# Nanobody design against a Chitinophagaceae PD-(D/E)XK nuclease superfamily protein

Target sequence: MKKYSYSITVTADLRAAFEEGDINRIINELNAVIGSIPYDLWRADTEFIFHIITLLTFKNVGIDLSAEVHGSKGRADVIVKTKRFIYVLELKLDASAREALDQIFEKGYLQPYAGDERKKLAIGIGFSAEQRNIADHCVKEL

Starting nanobody, numbered sequentially along the chain: QVQLVETGGGLVQPGGSLRLSCTASGFTSDIVLWTWYRQAPGKQRELVAVIPNFGDPANYTDSVRGRFTISRDNTKNMVYLQMNSLKPEDTAVYYCNVLWNDSWGQGTQVTVSS

Predicted starting complex, target first:
């Protein structure tokens, strides 16, 4: 895959996956983003680089979709709204996807959308710092 | 691709200061993260500092935190590295780059020696 125009190529594929409701494709495209980070950048400050890259990725998704992203070292909460879907994603570095998914419900991240008619998808995502990829993911439809 | 040109290196005494500049040209509309690296003789290139193009906080490797400051000028496609309190251990060729760019400039030599 050619990497000259990262924001056009990477985010377009990810935006299409969100519009289609294709969870496996969303996971694959997020893996592609993480795997594209130079190793010496990643290892220099893994939590900071994870934070910056997730923030950049989802801000760019938000150019054409409605996306809200909040993060701190080692985690990101993301809301993506398409015509058909409302996604709430919780991404955690070196934690399980189950822990991430449970946090979505513990924090009530979907509550503001309870009256919205679109299908809601909660996705917990666990990244492995060592493998530089998504180690697991959990999905719950509402 | 983005082409990078580094300037501002030189010979300084310990405790001195230098300001490095980096100009990006070519396909610059997709710049999202500016980086500075350095490479001392016989060592691997190591990250020094980063700054996002959207203005959120810079970060630094521990050995330079408090002494070096990265900044950017998006209207000129430039990034800077202000280096204060220089130590002999800072001697290296310094390179700037941007995330996901696989072309490197020539770098600029910084030598800290009494």
């Amino acid at each position: 895959m050619k990497k000259y125009s990262y924001s056009i190529t990477v985010t377009a594929d990810l935006r299409a996956a969100f519009e289609e409701g294709d969870i496996n494709r969303i996971i694959n495209e997020l893996n592609a983003v993480i795997g594209s980070i130079p190793y010496d950048l990643w290892r220099a400050d893994t939590e900071f680089i994870f934070h910056i890259i997730t923030l950049l990725t989802f801000k760019n998704v938000g150019i054409d979709l409605s996306a809200e992203v909040h993060g701190s070292k080692g985690r990101a909460d993301v809301i993506v709204k398409t015509k058909r879907f409302i996604y709430v994603l919780e991404l955690k570095l070196d934690a399980s996807a189950r822990e991430a998914l449970d946090q979505i419900f513990e924090k009530g991240y979907l509550q503001p959308y309870a009256g919205d008619e679109r299908k809601k998808l909660a996705i917990g995502i666990g990244f492995s710092a060592e493998q530089r990829n998504i180690a697991d993911h959990c999905v719950k439809e509402l | 691709q983005v082409q990078l040109v580094e300037t501002g290196g030189g010979l300084v005494q310990p405790g001195g200061s230098l300001r490095l500049s980096c100009t990006a040209s070519g396909f610059t509309s997709d710049i999202v993260l500016w980086t500075w690296y350095r490479q001392a003789p016989g060592k691997q290139r190591e990250l020094v500092a980063v700054i996002p193009n959207f203005g959120d906080p810079a970060n630094y490797t521990d050995s330079v935190r408090g002494r070096f400051t990265i900044s950017r000028d998006n209207t000129k496609n430039m990034v800077y590295l202000q280096m204060n309190s220089l130590k002999p251990e800072d001697t290296a060729v310094y390179y700037c780059n941007v995330l996901w760019n696989d072309s490197w400039g020539q770098g600029t030599q910084v030598t800290v020696s009494s």

All structures and effects described here were computed by a prediction model and may not match real binding.

## Round 1

With Phe54→Leu and Pro57→Ile in CDR2, predicted affinity rose. Pro57 had only grazed target Phe48, whereas isoleucine packed against Phe48 and Ile52, plausibly suiting this hydrophobic helix face. Leu54 kept target Leu56 and added Lys59 as the pose shifted. Both edits were kept, their separate contributions unknown.

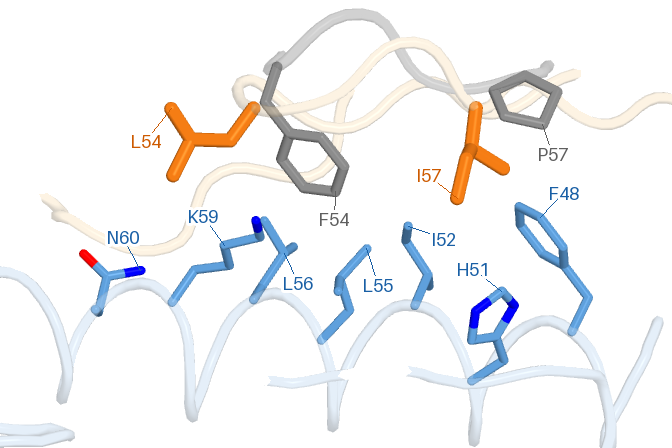
Pro57→Ile and Phe54→Leu (old side chains gray, new ones orange) beside target Phe48, Ile52, Leu56 and Lys59 (blue). Throughout, dashed lines are the polar contacts of just the one model drawn; the text counts only contacts that most of the models share.

## Round 2

Leu33→Met in CDR1 and Asn53→Glu in CDR2 were computed to be unfavorable and were dropped. Methionine met target Ile52 as leucine had. Glutamate lost asparagine's faint contact with target Leu56, as did binder Ile31 its packing there. A charge may sit poorly beside that nonpolar patch, though neither edit was isolated.

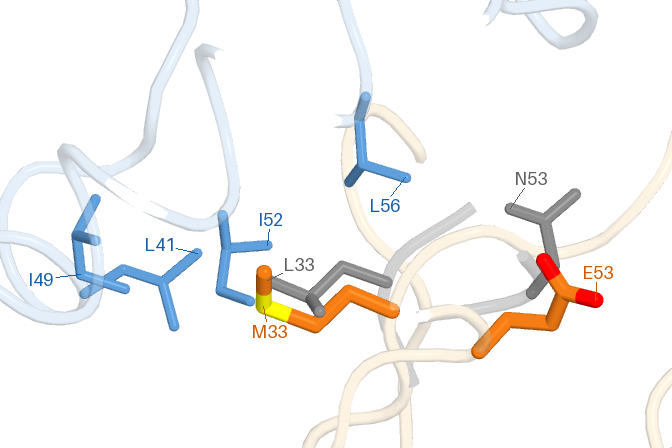
Leu33→Met and Asn53→Glu with target Leu41, Ile52 and Leu56.

## Round 3

Computed binding went down with Asp102→Glu in CDR3. Aspartate had no steady partner, and the longer glutamate merely brushed target Tyr4. The pose moved, costing packing on target Leu56 and Ile52, which probably outweighed that touch. Asp102 stayed.

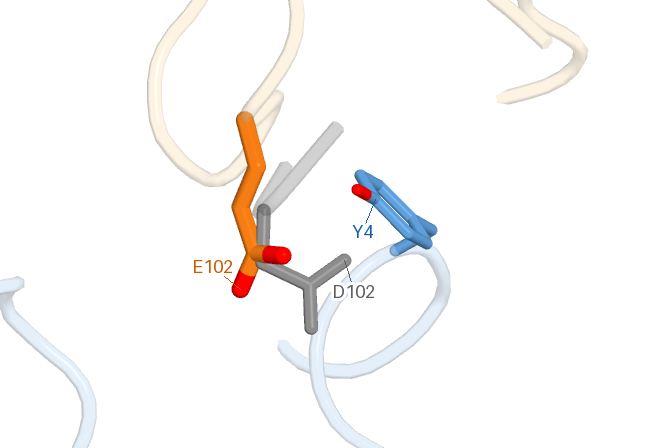
Asp102→Glu near target Tyr4.

## Round 4

Pro52→Leu in CDR2 and Leu99→Pro in CDR3 were predicted to weaken binding sharply. Pro52 had rested on target Ile52 and Leu56, and Leu99 on target Pro38, but the variant could not be placed reliably. Removing or adding a rigid proline could have reshaped either loop. Both edits were discarded.

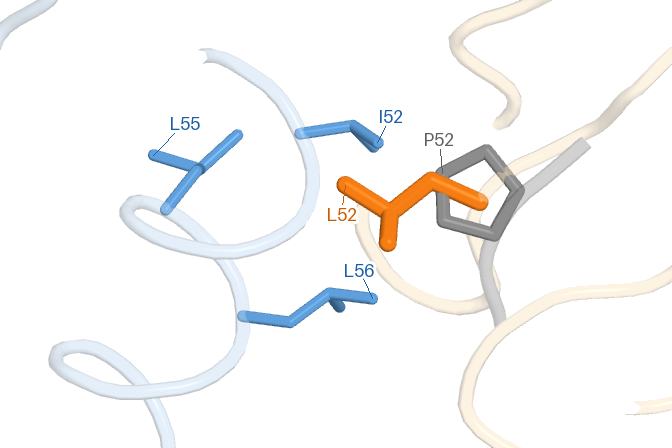
Pro52→Leu, with the variant laid onto the earlier pose, beside target Ile52, Leu55 and Leu56.

## Round 5

Predicted affinity fell with Trp100→Phe in CDR3. Tryptophan had packed against target Tyr4, Val10 and Ser36 and hydrogen-bonded to Ser36 and Tyr6. Phenylalanine, smaller and lacking the ring NH, made only packing contacts with Tyr6 and Ser36 in a shifted pose. The site appeared to favor both bulk and a hydrogen-bond donor, and Trp100 remained.

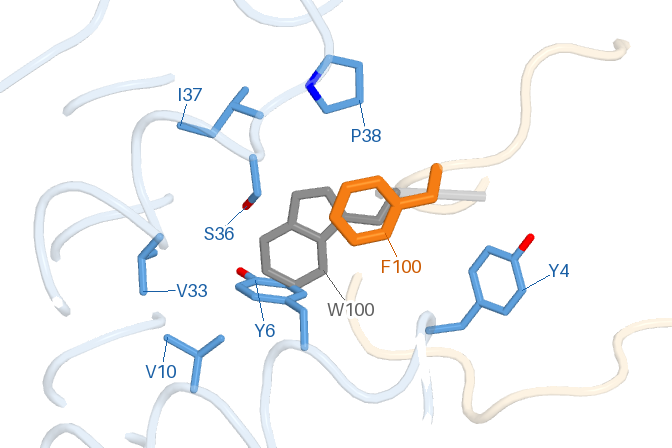
Trp100→Phe among target Tyr4, Tyr6, Val10 and Ser36.

## Round 6

For Asp30→Gly and Ile31→Phe in CDR1, the predicted effect was positive. Glycine gave up aspartate's hydrogen bonds to target Thr11 and Asn60. In the new pose, position 31 moved from target Leu56 to Lys59, Asn60 and Ile63, its backbone hydrogen-bonding to Ser7 and Asn60. Glycine's flexibility may have helped the ring settle there. The pair was carried forward.

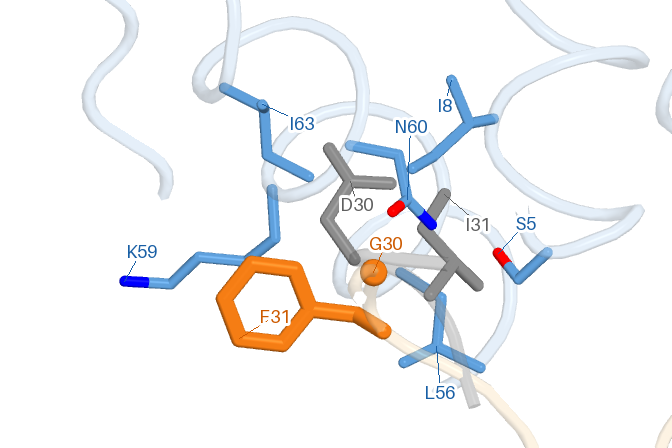
Ile31→Phe and Asp30→Gly, with the old binder laid onto the new pose, near target Lys59, Asn60 and Ile63.

## Round 7

Phe31→Ile with Ile57→Leu lowered predicted affinity against the best design so far. Ile31 regained target Leu56 but lost Ile63 and the backbone bond to Ser7, while Leu57 kept isoleucine's partners. The contacts pointed toward position 31 without proving it. Neither edit was kept.

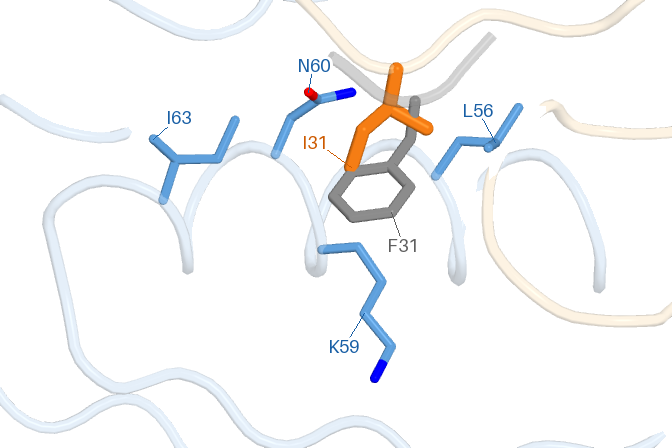
Phe31→Ile beside target Leu56, Lys59, Asn60 and Ile63.

## Round 8

Leu54→Phe, restoring the starting residue, was predicted to strengthen binding and was adopted. Leucine had touched target Leu55 and Lys59; the broader ring also covered Ile52 and Leu56, probably burying more of the helix. The pose shifted, and binder Glu46 formed a salt bridge with target Arg43. In hindsight, Ile57 may have driven the gain in round 1, although the background had since changed.

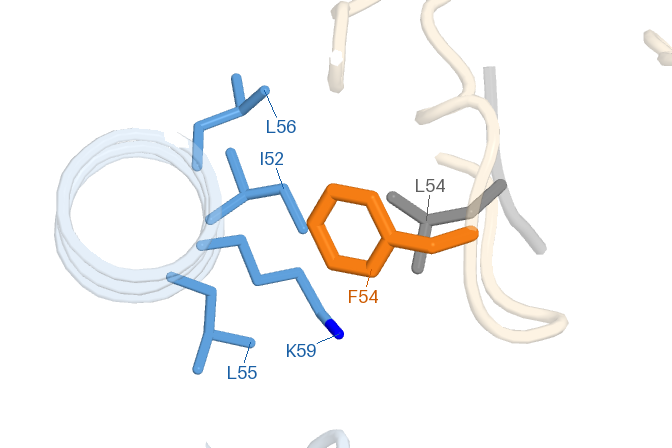
Leu54→Phe against target Ile52, Leu55, Leu56 and Lys59.

## Round 9

Pro52→Ala left computed binding about the same. Alanine only skimmed target Ile52, where proline had packed, and the salt bridge to target Arg43 disappeared. Neither contact seemed essential. Pro52 was retained.

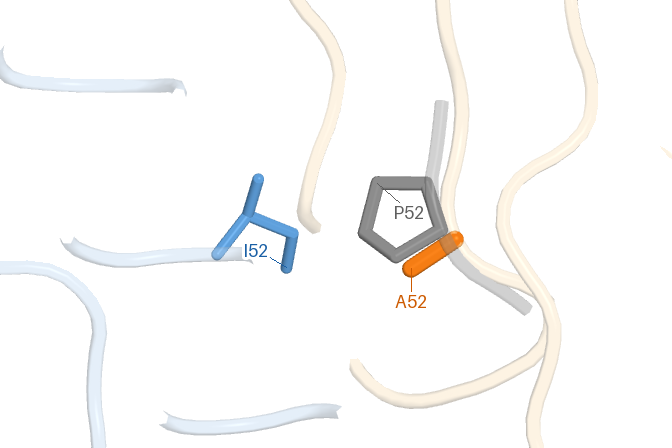
Pro52→Ala next to target Ile52.

## Round 10

Phe31→Ile, now alone, was computed to be unfavorable. Isoleucine kept target Lys59 and Asn60 and even added Leu56 and a backbone bond to Ser7, so local contacts did not explain the result. The shifted pose did lose contacts with target Leu41, Arg43 and Ala44. Phe31 stayed.

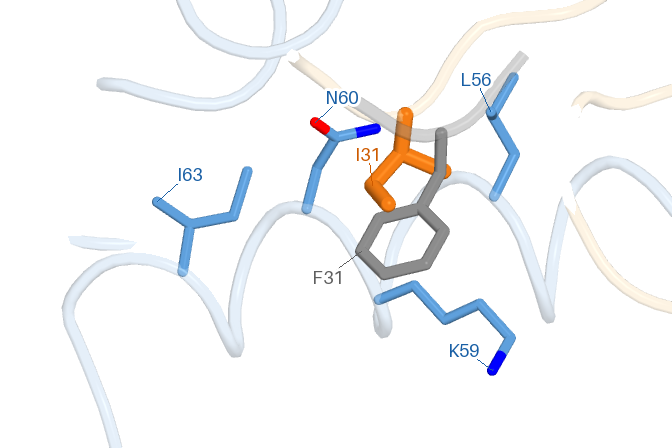
Phe31→Ile with target Leu56, Lys59, Asn60 and Ile63.

## Round 11

Computed binding went up with Phe31→Trp and Thr35→Asn in CDR1. Tryptophan extended phenylalanine's packing to target Ile63 and hydrogen-bonded to the backbone of Lys59, which a phenyl ring cannot do. As the pose shifted, the backbones of binder Trp31 and Ser29 bonded to target Ser7 and Ser5, respectively. Asn35 lost threonine's slight touch on target Leu41. Tryptophan looked the likelier contributor but was not isolated, and both edits were kept.

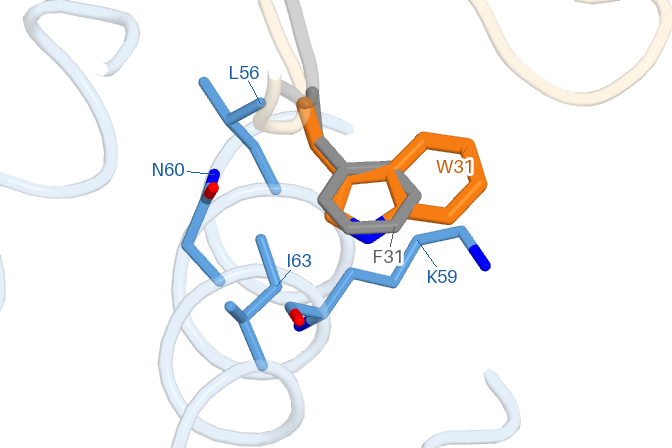
Phe31→Trp beside target Lys59, Asn60 and Ile63.

## Round 12

Val32→Gln in CDR1 and Pro52→Ile in CDR2 made predicted affinity fall steeply. Glutamine, like valine, hardly engaged the target, and the new isoleucine packed on target Ile52 as proline had. The contacts offered no explanation for so large a loss. Both edits were rejected.

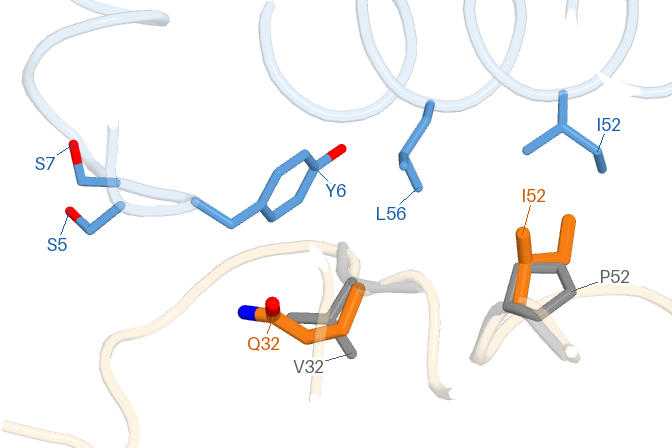
Val32→Gln and Pro52→Ile near target Tyr6, Ile52 and Leu56.

## Round 13

The predicted effect of Leu33→Tyr in CDR1 with Asn101→Tyr in CDR3 was strongly negative. Leu33 had packed on target Ile52, and Asn101 had hydrogen-bonded to target Tyr6. No dependable pose emerged, perhaps because one or both rings did not fit. The pair was dropped.

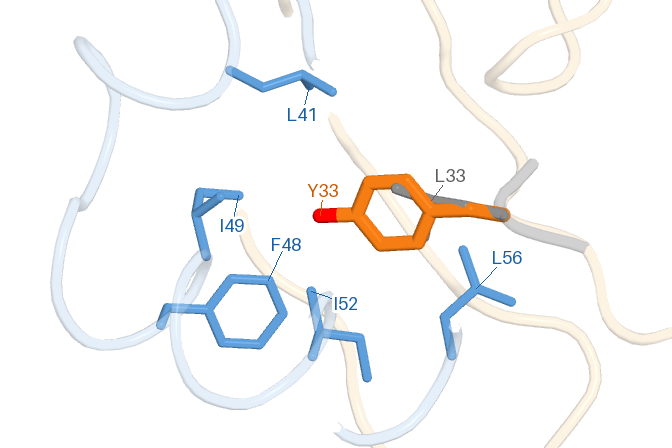
Leu33→Tyr among target Leu41, Phe48, Ile52 and Leu56.

## Round 14

Thr28→Ser in CDR1 and Ile57→Leu in CDR2 were predicted to weaken binding. Serine lost threonine's hydrogen bonds to the backbone of target Lys3, and neighboring CDR1 bonds to Ser5 and Ser7 vanished as the pose moved. Leu57 traded target Ile52 for Phe48 and Val69. Loosening CDR1 from the target's N-terminus was a plausible cause, though either edit could have triggered it. Neither was retained.

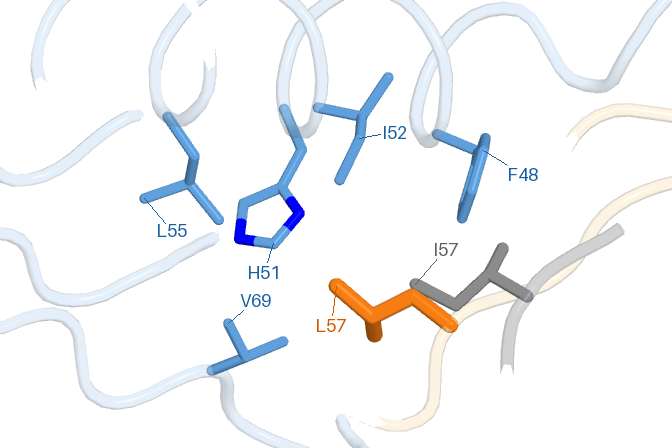
Ile57→Leu with target Phe48, Ile52 and Val69.

## Round 15

Leu33→Tyr by itself sent computed binding far down. Leucine's packing on target Ile52 again gave way to an uncertain pose. This edit could therefore account for round 13, leaving Asn101→Tyr unresolved. Tyrosine was probably too bulky or too polar for this hydrophobic spot, and Leu33 stayed.

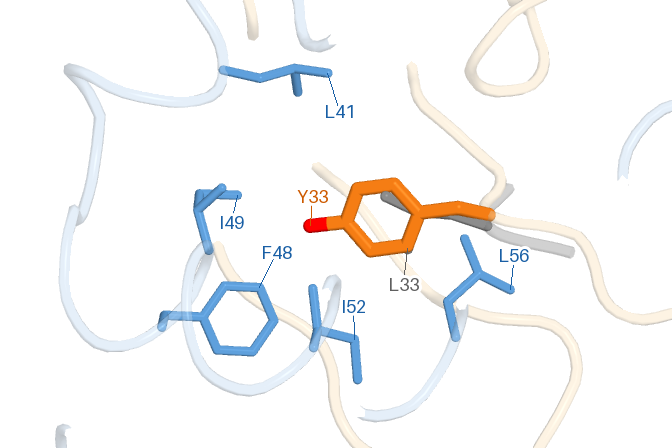
Leu33→Tyr beside target Leu41, Ile49, Ile52 and Leu56.

## Round 16

With Gly26→Ser in CDR1 and Ile57→Tyr in CDR2, predicted affinity was essentially unchanged. Tyrosine spread beyond target Ile52 onto Phe48, His51 and Leu55. Ser26 lost glycine's faint contact with target Lys3, and binder Ser29 lost a hydrogen bond to target Ser5. Gains and losses may have canceled, and the best design so far stood.

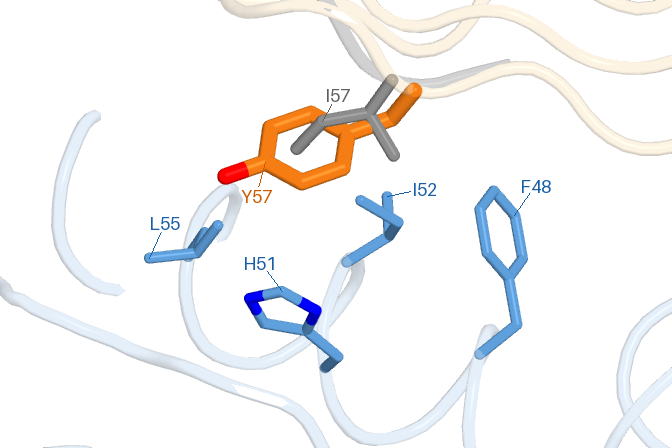
Ile57→Tyr against target Phe48, His51, Ile52 and Leu55.

## Round 17

Thr28→Asp in CDR1 and Leu99→Trp in CDR3 were computed to be highly unfavorable and were discarded. Tryptophan left leucine's partner, target Pro38, for Tyr6, Ile53 and Leu56. Aspartate lost the bonds to target Lys3, and CDR1 again let go of its bonds to Ser5 and Ser7. The new packing apparently could not offset that loss, whichever edit caused it.

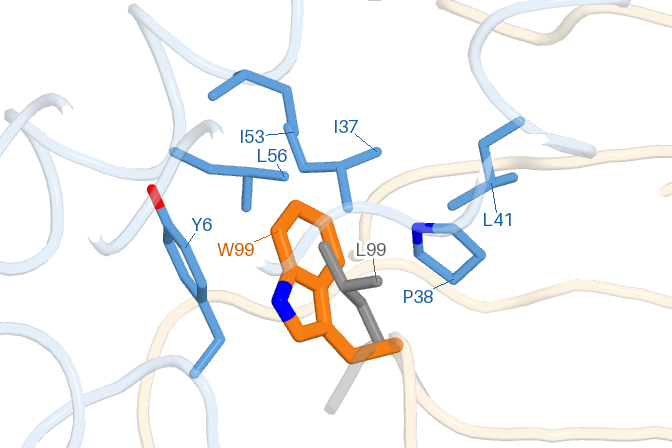
Leu99→Trp among target Tyr6, Pro38, Ile53 and Leu56.

## The best design and what the target wants

The best design came from round 11 and carried Asp30→Gly, Ile31→Trp, Thr35→Asn and Pro57→Ile. Its predicted binding was far stronger than the starting nanobody's, with a confidently modelled interface.

Final sequence: QVQLVETGGGLVQPGGSLRLSCTASGFTSGWVLWNWYRQAPGKQRELVAVIPNFGDIANYTDSVRGRFTISRDNTKNMVYLQMNSLKPEDTAVYYCNVLWNDSWGQGTQVTVSS

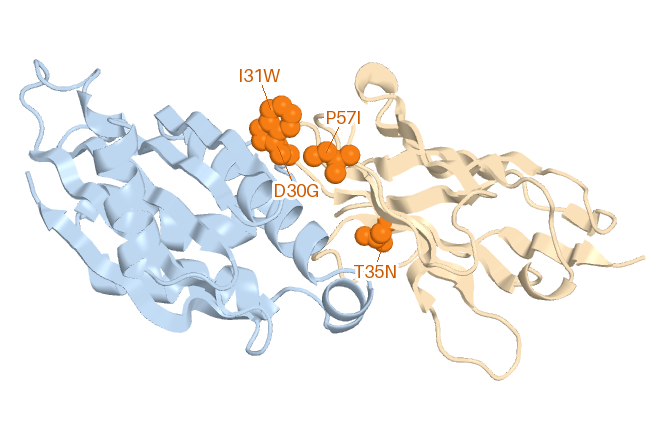
The final complex, with the target pale blue, the binder pale orange and side chains that differ from the start as orange spheres.

The predictions favored hydrophobic cover along the target helix from Phe48 to Ile63. Binder Phe54 supplied a broad ring over its middle, with Leu33, Val50, Pro52 and Ile57 around target Phe48 and Ile52. At its far end, binder position 31 preferred an aromatic residue to isoleucine, and the best design used tryptophan. Binder Trp100 combined bulk with hydrogen bonding between target Tyr6 and Ser36.

Polar contacts completed the modelled interface: binder Thr28, Ser29 and the Trp31 backbone held target Lys3, Ser5 and Ser7, while binder Asn59 and Asn101 bonded to target Asp45 and Tyr6.

The predictions argued most clearly against tyrosine at binder position 33, and also against phenylalanine at 100, leucine at 54 and glutamate at 102. Larger aliphatic residues at 52 and replacements of Thr28 or Leu99 fared poorly too, but only in paired edits, so those cautions are less certain.